Student: How does a nanobody hold on to a surface that mixes charged, polar and greasy groups, when covering the greasy ones can also strip water from the charges? That is the problem posed by the host attachment protein from Algoriphagus, or possibly one domain of it.

The target sequence is METKENKKLGVWMDQSHAFLISCENHQASLLEEVESPVESMVRYPGETDSKIRVGSTHAASNNEIKTNHIHQEQVKRYFSLLEDKLAGYDEILLSGPGVLKTQFLKQISSNKAFSKVKVHTVDADKMTSNQLLAFVKNHFS

The starting nanobody is EVQLVESGGGLVQTGDSLRLSCAASGSNVRLYRGAWFRQAPGKQRELVARVRSNGSIEYADFAKVRFTISRDTAKQTVYLQMSSLRPEDTAVYYCAVRYLFEPYWGQGTQVTVSS

Tutor: Every structure and outcome here is a prediction, and no binding has been measured. Residues are numbered sequentially along each chain, without an antibody scheme. Each step changes the best design so far, called the reference. The first reference is the starting nanobody, whose position on the target is uncertain.

Student: What happens with R98L and Y99R in the binder's CDR3 loop?

Tutor: The design ranks worse. The positive charge moves along one place and an aromatic ring disappears, but neither version docks reliably, so contacts cannot explain the result.

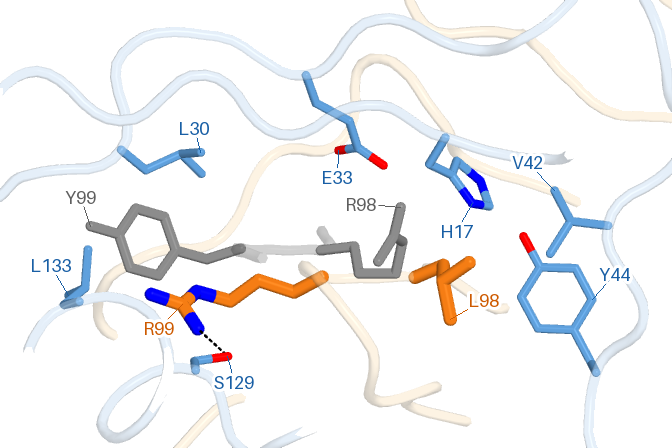
R98L and Y99R near target Leu30, Tyr44 and Ser129, with old side chains gray, new ones orange and target residues blue. Each close-up shows one of several predicted models, with close polar atoms joined by dashes; some don't hold up in repeat predictions, and the text doesn't count them.

Student: And R98N with Y99N?

Tutor: Predicted binding is reduced. Both positions become small, neutral amides, and the binder's placement remains too uncertain to say why that fares poorly.

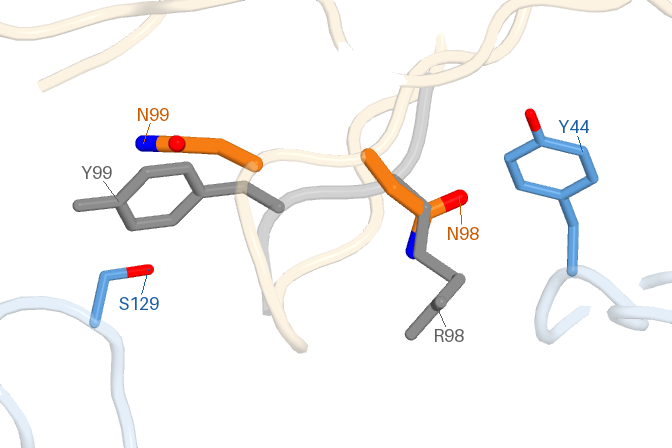
R98N and Y99N near target Tyr44 and Ser129, with the old binder laid onto the new pose.

Student: What about Y32I in CDR1 with L100Q in CDR3?

Tutor: Computed binding goes down. A ring becomes aliphatic and a greasy side chain becomes polar, again with no trustworthy interface to interpret. The starting design remains the reference.

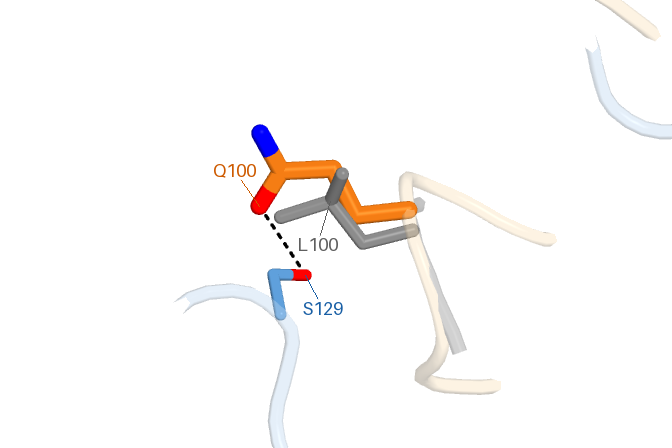
L100Q near target Ser129, with the old binder laid onto the new pose.

Student: Suppose CDR1 takes Y32F and G34A.

Tutor: This is expected to be a stronger binder, and it becomes the reference. A credible pose appears, with binder Phe32 lying along the target strand from Leu30 to Glu33, while binder Ala34 just grazes target Tyr44. Dropping the hydroxyl may help the ring settle, and alanine may steady the backbone, but their effects cannot be separated.

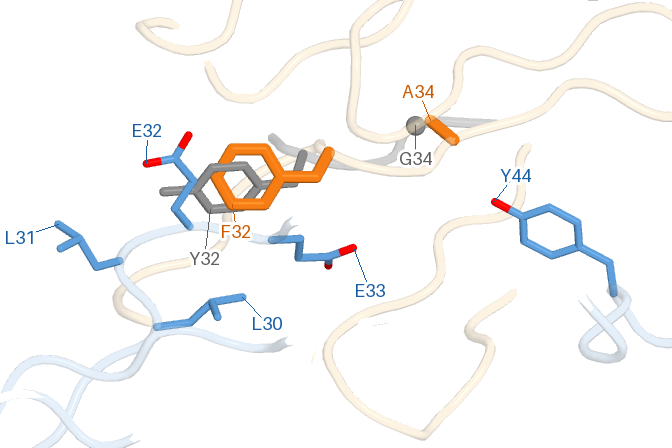
Y32F and G34A with target Leu30, Leu31, Glu32, Glu33 and Tyr44.

Student: What does R98V do by itself?

Tutor: Predicted binding is improved, and we keep it. Both arginine and valine at this CDR3 position rest against target Tyr44. Valine plausibly supplies that contact without a long, charged side chain to accommodate.

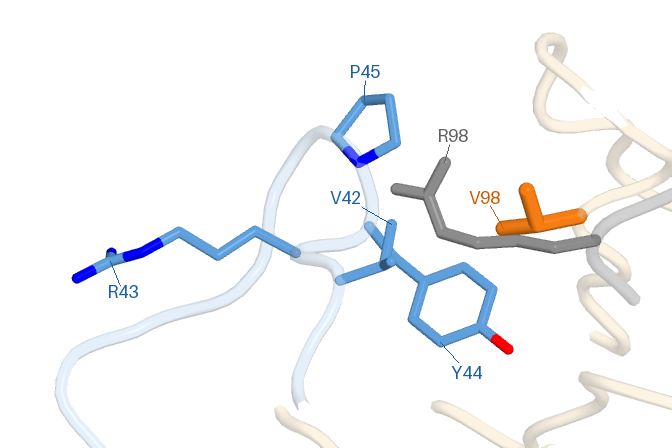
R98V beside target Val42, Arg43, Tyr44 and Pro45.

Student: How about F32Y together with S53G in CDR2?

Tutor: That ranks worse. Binder Tyr32 still meets target Glu32 and Glu33, but loses Leu30 and Leu31. Binder Gly53 retains the backbone hydrogen bond to target Glu35, while giving up serine's packing there and its hydrogen bond to Glu33. Binder Tyr99 also slips off target Ser129. Either change could be responsible.

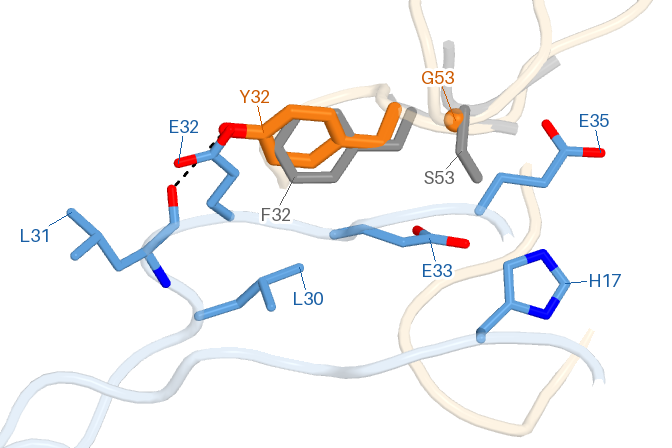
F32Y and S53G with target Leu30, Leu31, Glu32, Glu33 and Glu35.

Student: What comes of E58D in CDR2 and A96M in CDR3?

Tutor: Computed binding goes up, making this the reference. Binder position 58 stays peripheral, brushing target Met41 instead of Ile52. Binder Met96 keeps alanine's contact with target Tyr44 and offers the ring more nonpolar surface. Binder Arg33 now reaches Tyr44 too, and framework Phe37 and Leu47 meet target Gly46 and Glu47, respectively. The broader fit around this loop may outweigh binder Tyr99 losing its packing against target Ser129.

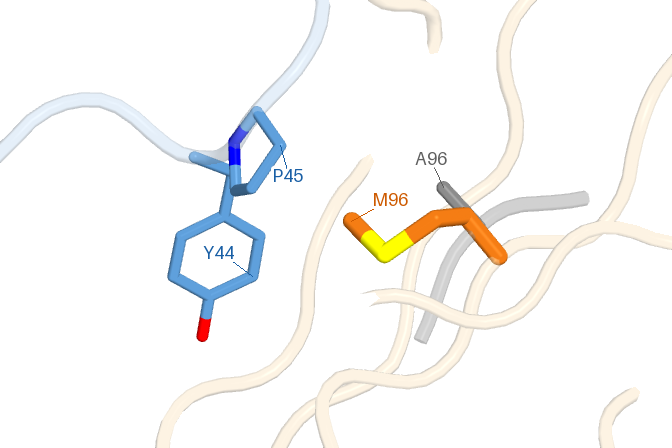
A96M beside target Tyr44 and Pro45.

Student: And R30S in CDR1 with E102Y in CDR3?

Tutor: Predicted binding is sharply reduced. Binder Arg30 hydrogen-bonds to the backbone of target Leu31, whereas serine only skims Leu30. Binder Glu102 hydrogen-bonds to both backbone and side chain of target Ser129; tyrosine merely leans on Thr128. The backbone bonds from binder Tyr99 and Phe101 to Ser129 vanish too, as does binder Arg33's contact with target Phe19. Dismantling the network around Ser129 is a likely part of the cost.

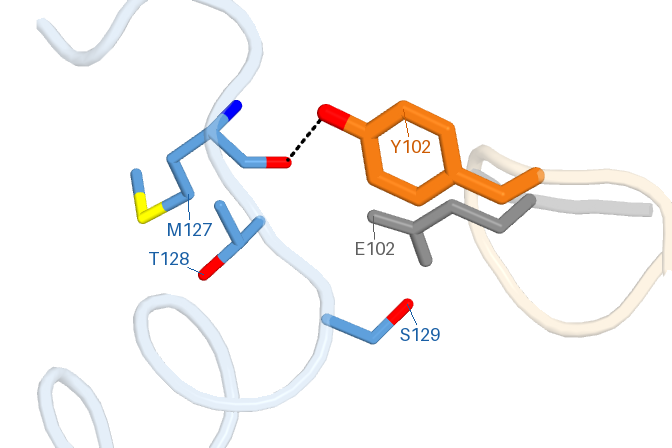
E102Y beside target Met127, Thr128 and Ser129.

Student: What if R50I in CDR2 joins V98L?

Tutor: The design ranks far worse. Binder Ile50 still touches target Tyr44, but cannot reproduce arginine's salt bridge to Glu47 or hydrogen bond to the Val42 backbone. Binder Leu98 contacts target Tyr44 and Pro45, where valine by now contacts only Pro45. Meanwhile binder Arg33 and Ala35 leave Tyr44, and binder Arg30 loses its hydrogen bond. New bonds to target His17 and Glu35 apparently do not compensate.

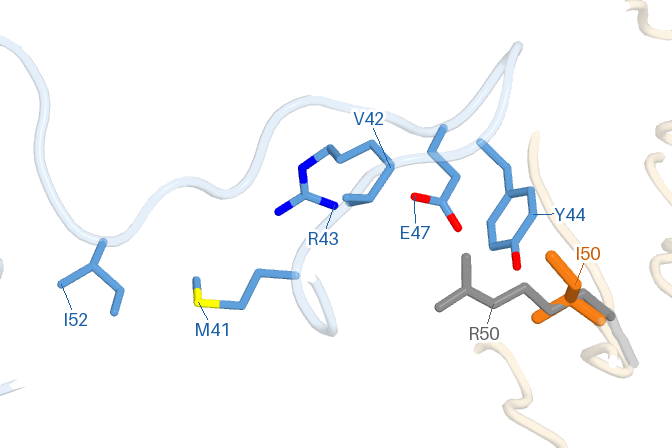
R50I with target Val42, Arg43, Tyr44 and Glu47.

Student: How does F32L fare alongside I57T in CDR2?

Tutor: We expect a much weaker binder. Binder Leu32 only grazes target Glu33, instead of covering the strand as phenylalanine does. Binder Arg33 trades target Phe19 for a hydrogen bond to His17, binder Arg52 loses its salt bridge to target Glu35, and binder Glu102 leaves target Thr128. Neither residue at binder position 57 makes lasting contact, so the missing ring is the likelier cause.

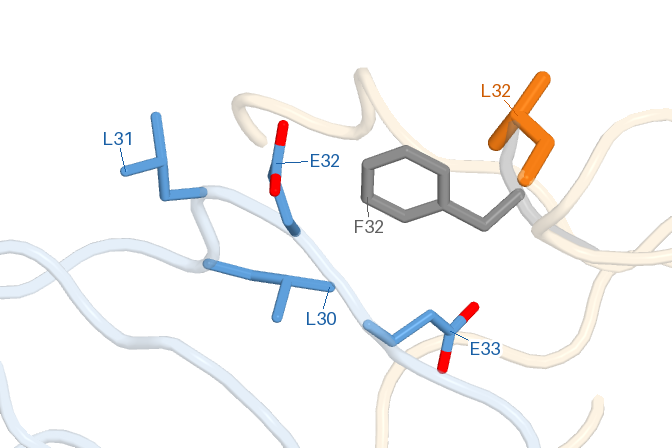
F32L with target Leu30, Leu31, Glu32 and Glu33.

Student: What about R52H alone, in CDR2?

Tutor: Computed binding goes down. Histidine still touches target Glu35, but a hydrogen bond replaces the salt bridge. Being shorter and mostly neutral, it probably complements the carboxylate less well than arginine. Binder Arg33 again swaps target Phe19 for His17, although binder Arg50 gains packing against target Glu47.

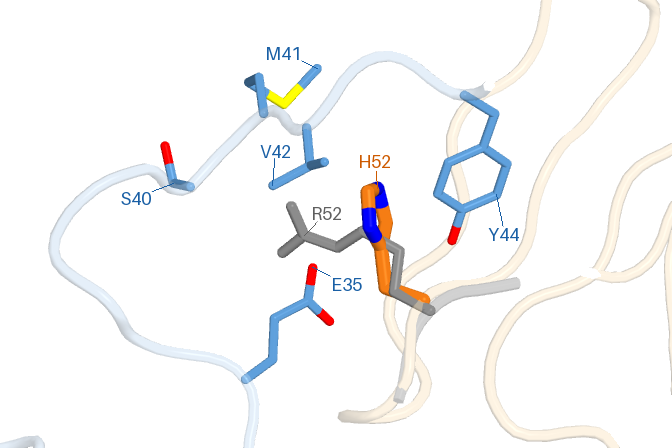
R52H with target Glu35, Ser40, Met41, Val42 and Tyr44.

Student: And R30P with R50S?

Tutor: This ranks worse. Binder Pro30 sits against target Leu30 but cannot donate a hydrogen bond to Leu31. Binder Ser50 keeps target Tyr44 while losing the Glu47 salt bridge and Val42 bond, though binder Arg52 picks up the latter. Packing on target Phe19, Thr128 and Ser129 also thins. As with isoleucine at position 50, touching Tyr44 seems insufficient, but the loss at position 30 clouds the comparison.

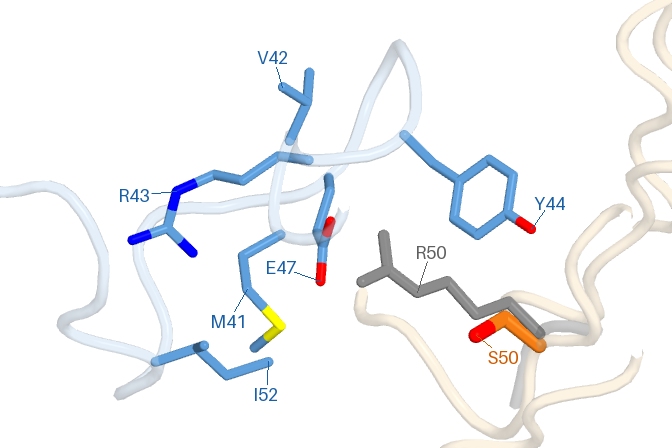
R50S with target Val42, Arg43, Tyr44 and Glu47.

Student: What happens with R30K and, in CDR3, F101P?

Tutor: Predicted binding is greatly reduced, and the pose becomes unreliable. In the reference, binder Phe101 nestles among target Trp12, Phe19, Lys126, Met127 and Leu132, and its backbone hydrogen-bonds to Ser129. Proline lacks both the aromatic ring and the backbone NH. That looks more disruptive than lysine replacing the Arg30 that bonds to target Leu31, though neither change is isolated.

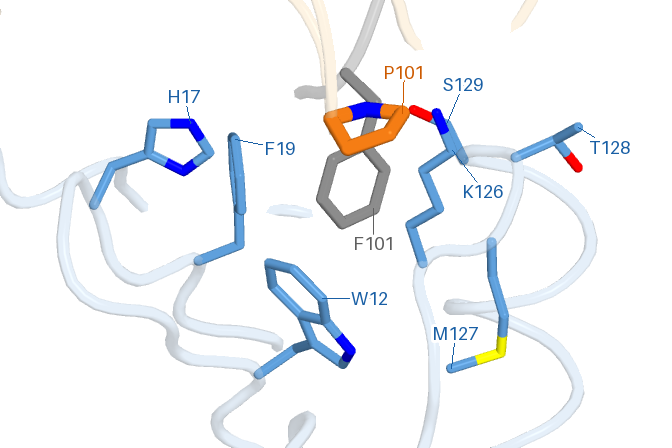
F101P with target Trp12, Phe19, Lys126, Met127 and Ser129.

Student: How about S53A with Y99H?

Tutor: The pair is expected to give a weaker binder. Binder Ala53 keeps the backbone bond to target Glu35, but loses packing there and the hydrogen bond to Glu33. Binder His99 preserves tyrosine's contact with target Leu30 and backbone bond to Ser129. Binder Arg30 gains contact with Leu30, while binder Arg33 leaves target Phe19. The contacts do not single out a cause.

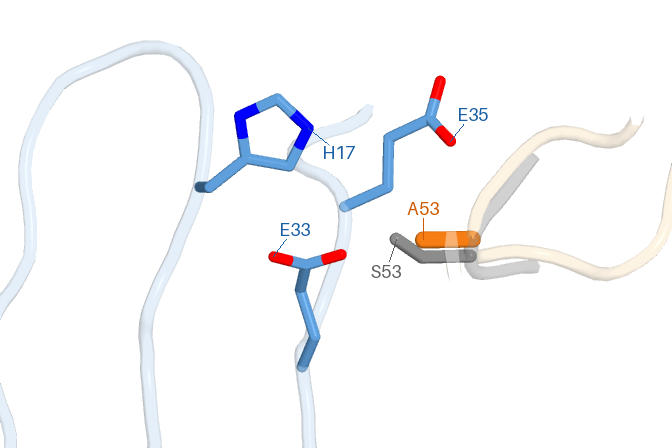
S53A with target His17, Glu33 and Glu35.

Student: What does S56G do in CDR2?

Tutor: Predicted binding is essentially unchanged, so the reference stays. Neither serine nor glycine has a steady partner on the target. Binder Leu100 gains a contact with target Leu132, to no evident benefit.

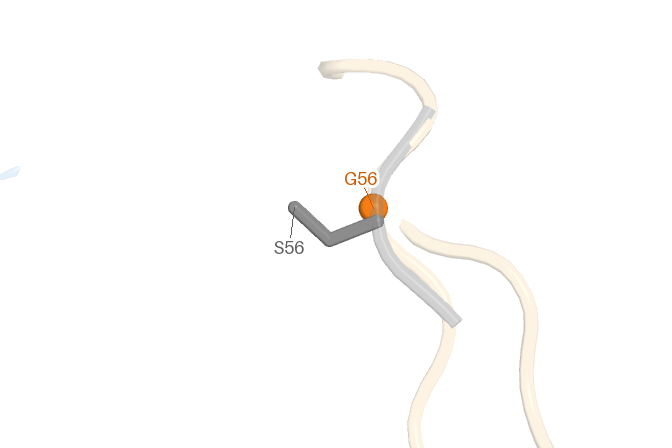
S56G, with no target residue close enough to be drawn.

Student: And D58E with L100H?

Tutor: Computed binding goes down steeply, and the binder no longer has a dependable placement. In the reference, binder Asp58 only brushes target Met41, whereas binder Leu100 fits against target Phe19, Leu30, Ser129 and Leu133. Earlier designs dock with Glu58, so I suspect the polar histidine is ill suited to this largely greasy patch.

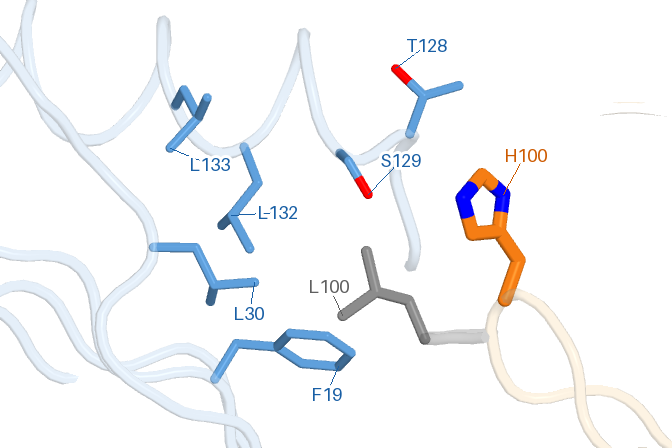
L100H with target Phe19, Leu30, Ser129, Leu132 and Leu133.

Student: What if F32A accompanies Y99H?

Tutor: The result ranks far worse. Binder Ala32 reaches only Glu33 on the target strand, and binder Arg33 loses target Phe19, though binder Arg30 gains target Leu30. Binder His99 again preserves tyrosine's contacts. This drop is larger than with the other His99 design, which points toward the lost phenylalanine.

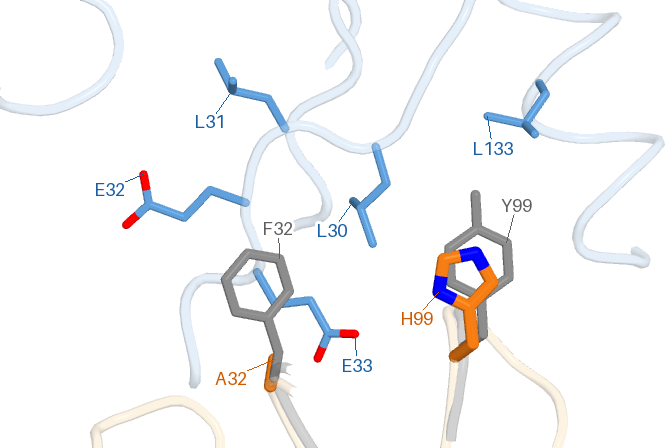
F32A and Y99H with target Leu30, Leu31, Glu32, Glu33 and Leu133.

Student: What about L31V in CDR1 with S53A?

Tutor: Predicted binding is improved, and both changes enter the reference. Binder position 31 has no steady target contact before or after. Binder Ala53 keeps only the backbone bond to target Glu35, losing serine's other contacts with Glu33 and Glu35. Binder Arg30 gains packing against target Leu30, while binder Ala35 leaves target Tyr44. Valine may reshape CDR1, but the contacts do not really explain the gain. Since S53A appears in both a better and a worse design, its own effect remains open.

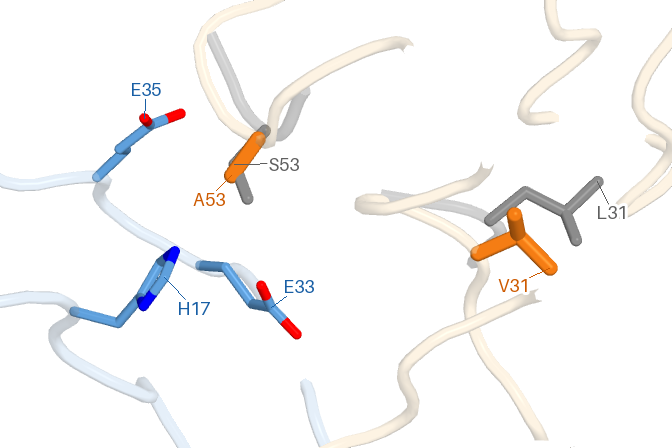
L31V and S53A with target His17, Glu33 and Glu35.

Student: Which design is best overall?

Tutor: That last one, carrying L31V, Y32F, G34A, S53A, E58D, A96M and R98V. It ranks far better than the start and has a confidently predicted interface.

Its sequence is EVQLVESGGGLVQTGDSLRLSCAASGSNVRVFRAAWFRQAPGKQRELVARVRANGSIDYADFAKVRFTISRDTAKQTVYLQMSSLRPEDTAVYYCMVVYLFEPYWGQGTQVTVSS

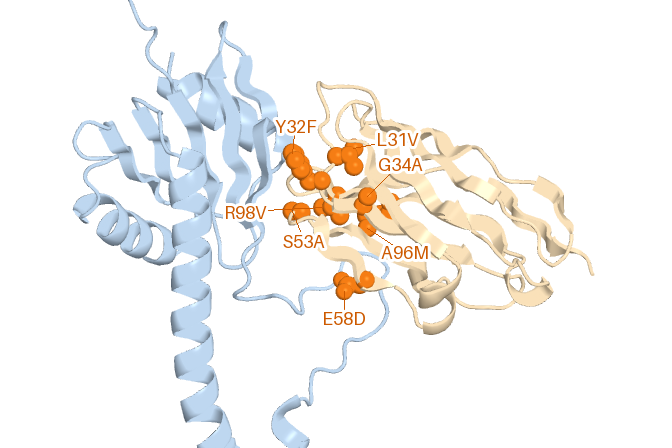
The whole final complex, with the target pale blue, the binder pale orange and side chains that differ from the start as orange spheres.

Student: So what does this target want from a binder?

Tutor: The predictions favor a nonpolar CDR3 tip, with binder Leu100 and Phe101 covering the patch around target Trp12, Phe19, Leu30, Leu132 and Leu133. Beside it, binder Glu102 and the backbones of Tyr99 and Phe101 hydrogen-bond to target Ser129. In CDR1 they favor phenylalanine at binder position 32, lying along the target strand, and Arg30 bonding to that strand's backbone.

The target's acids are met by arginines: binder Arg33 pairs with target Glu33, Arg50 with Glu47, and Arg52 with Glu35. Binder Arg33 also rests on target Phe19, a contact lost in many designs that rank worse. Around target Tyr44 and Pro45, the favored binder residues are nonpolar Met96 and Val98, while framework Phe37, Leu47 and Trp105 cover the rest of that loop.

The predictions argue against replacing the binder's ring at 32, shortening its arginines at 30, 50 and 52, or putting a polar residue at 100, proline at 101 or tyrosine at 102. Most of that evidence comes from paired changes; only the preferences for valine over arginine at 98 and arginine over histidine at 52 rest on single ones.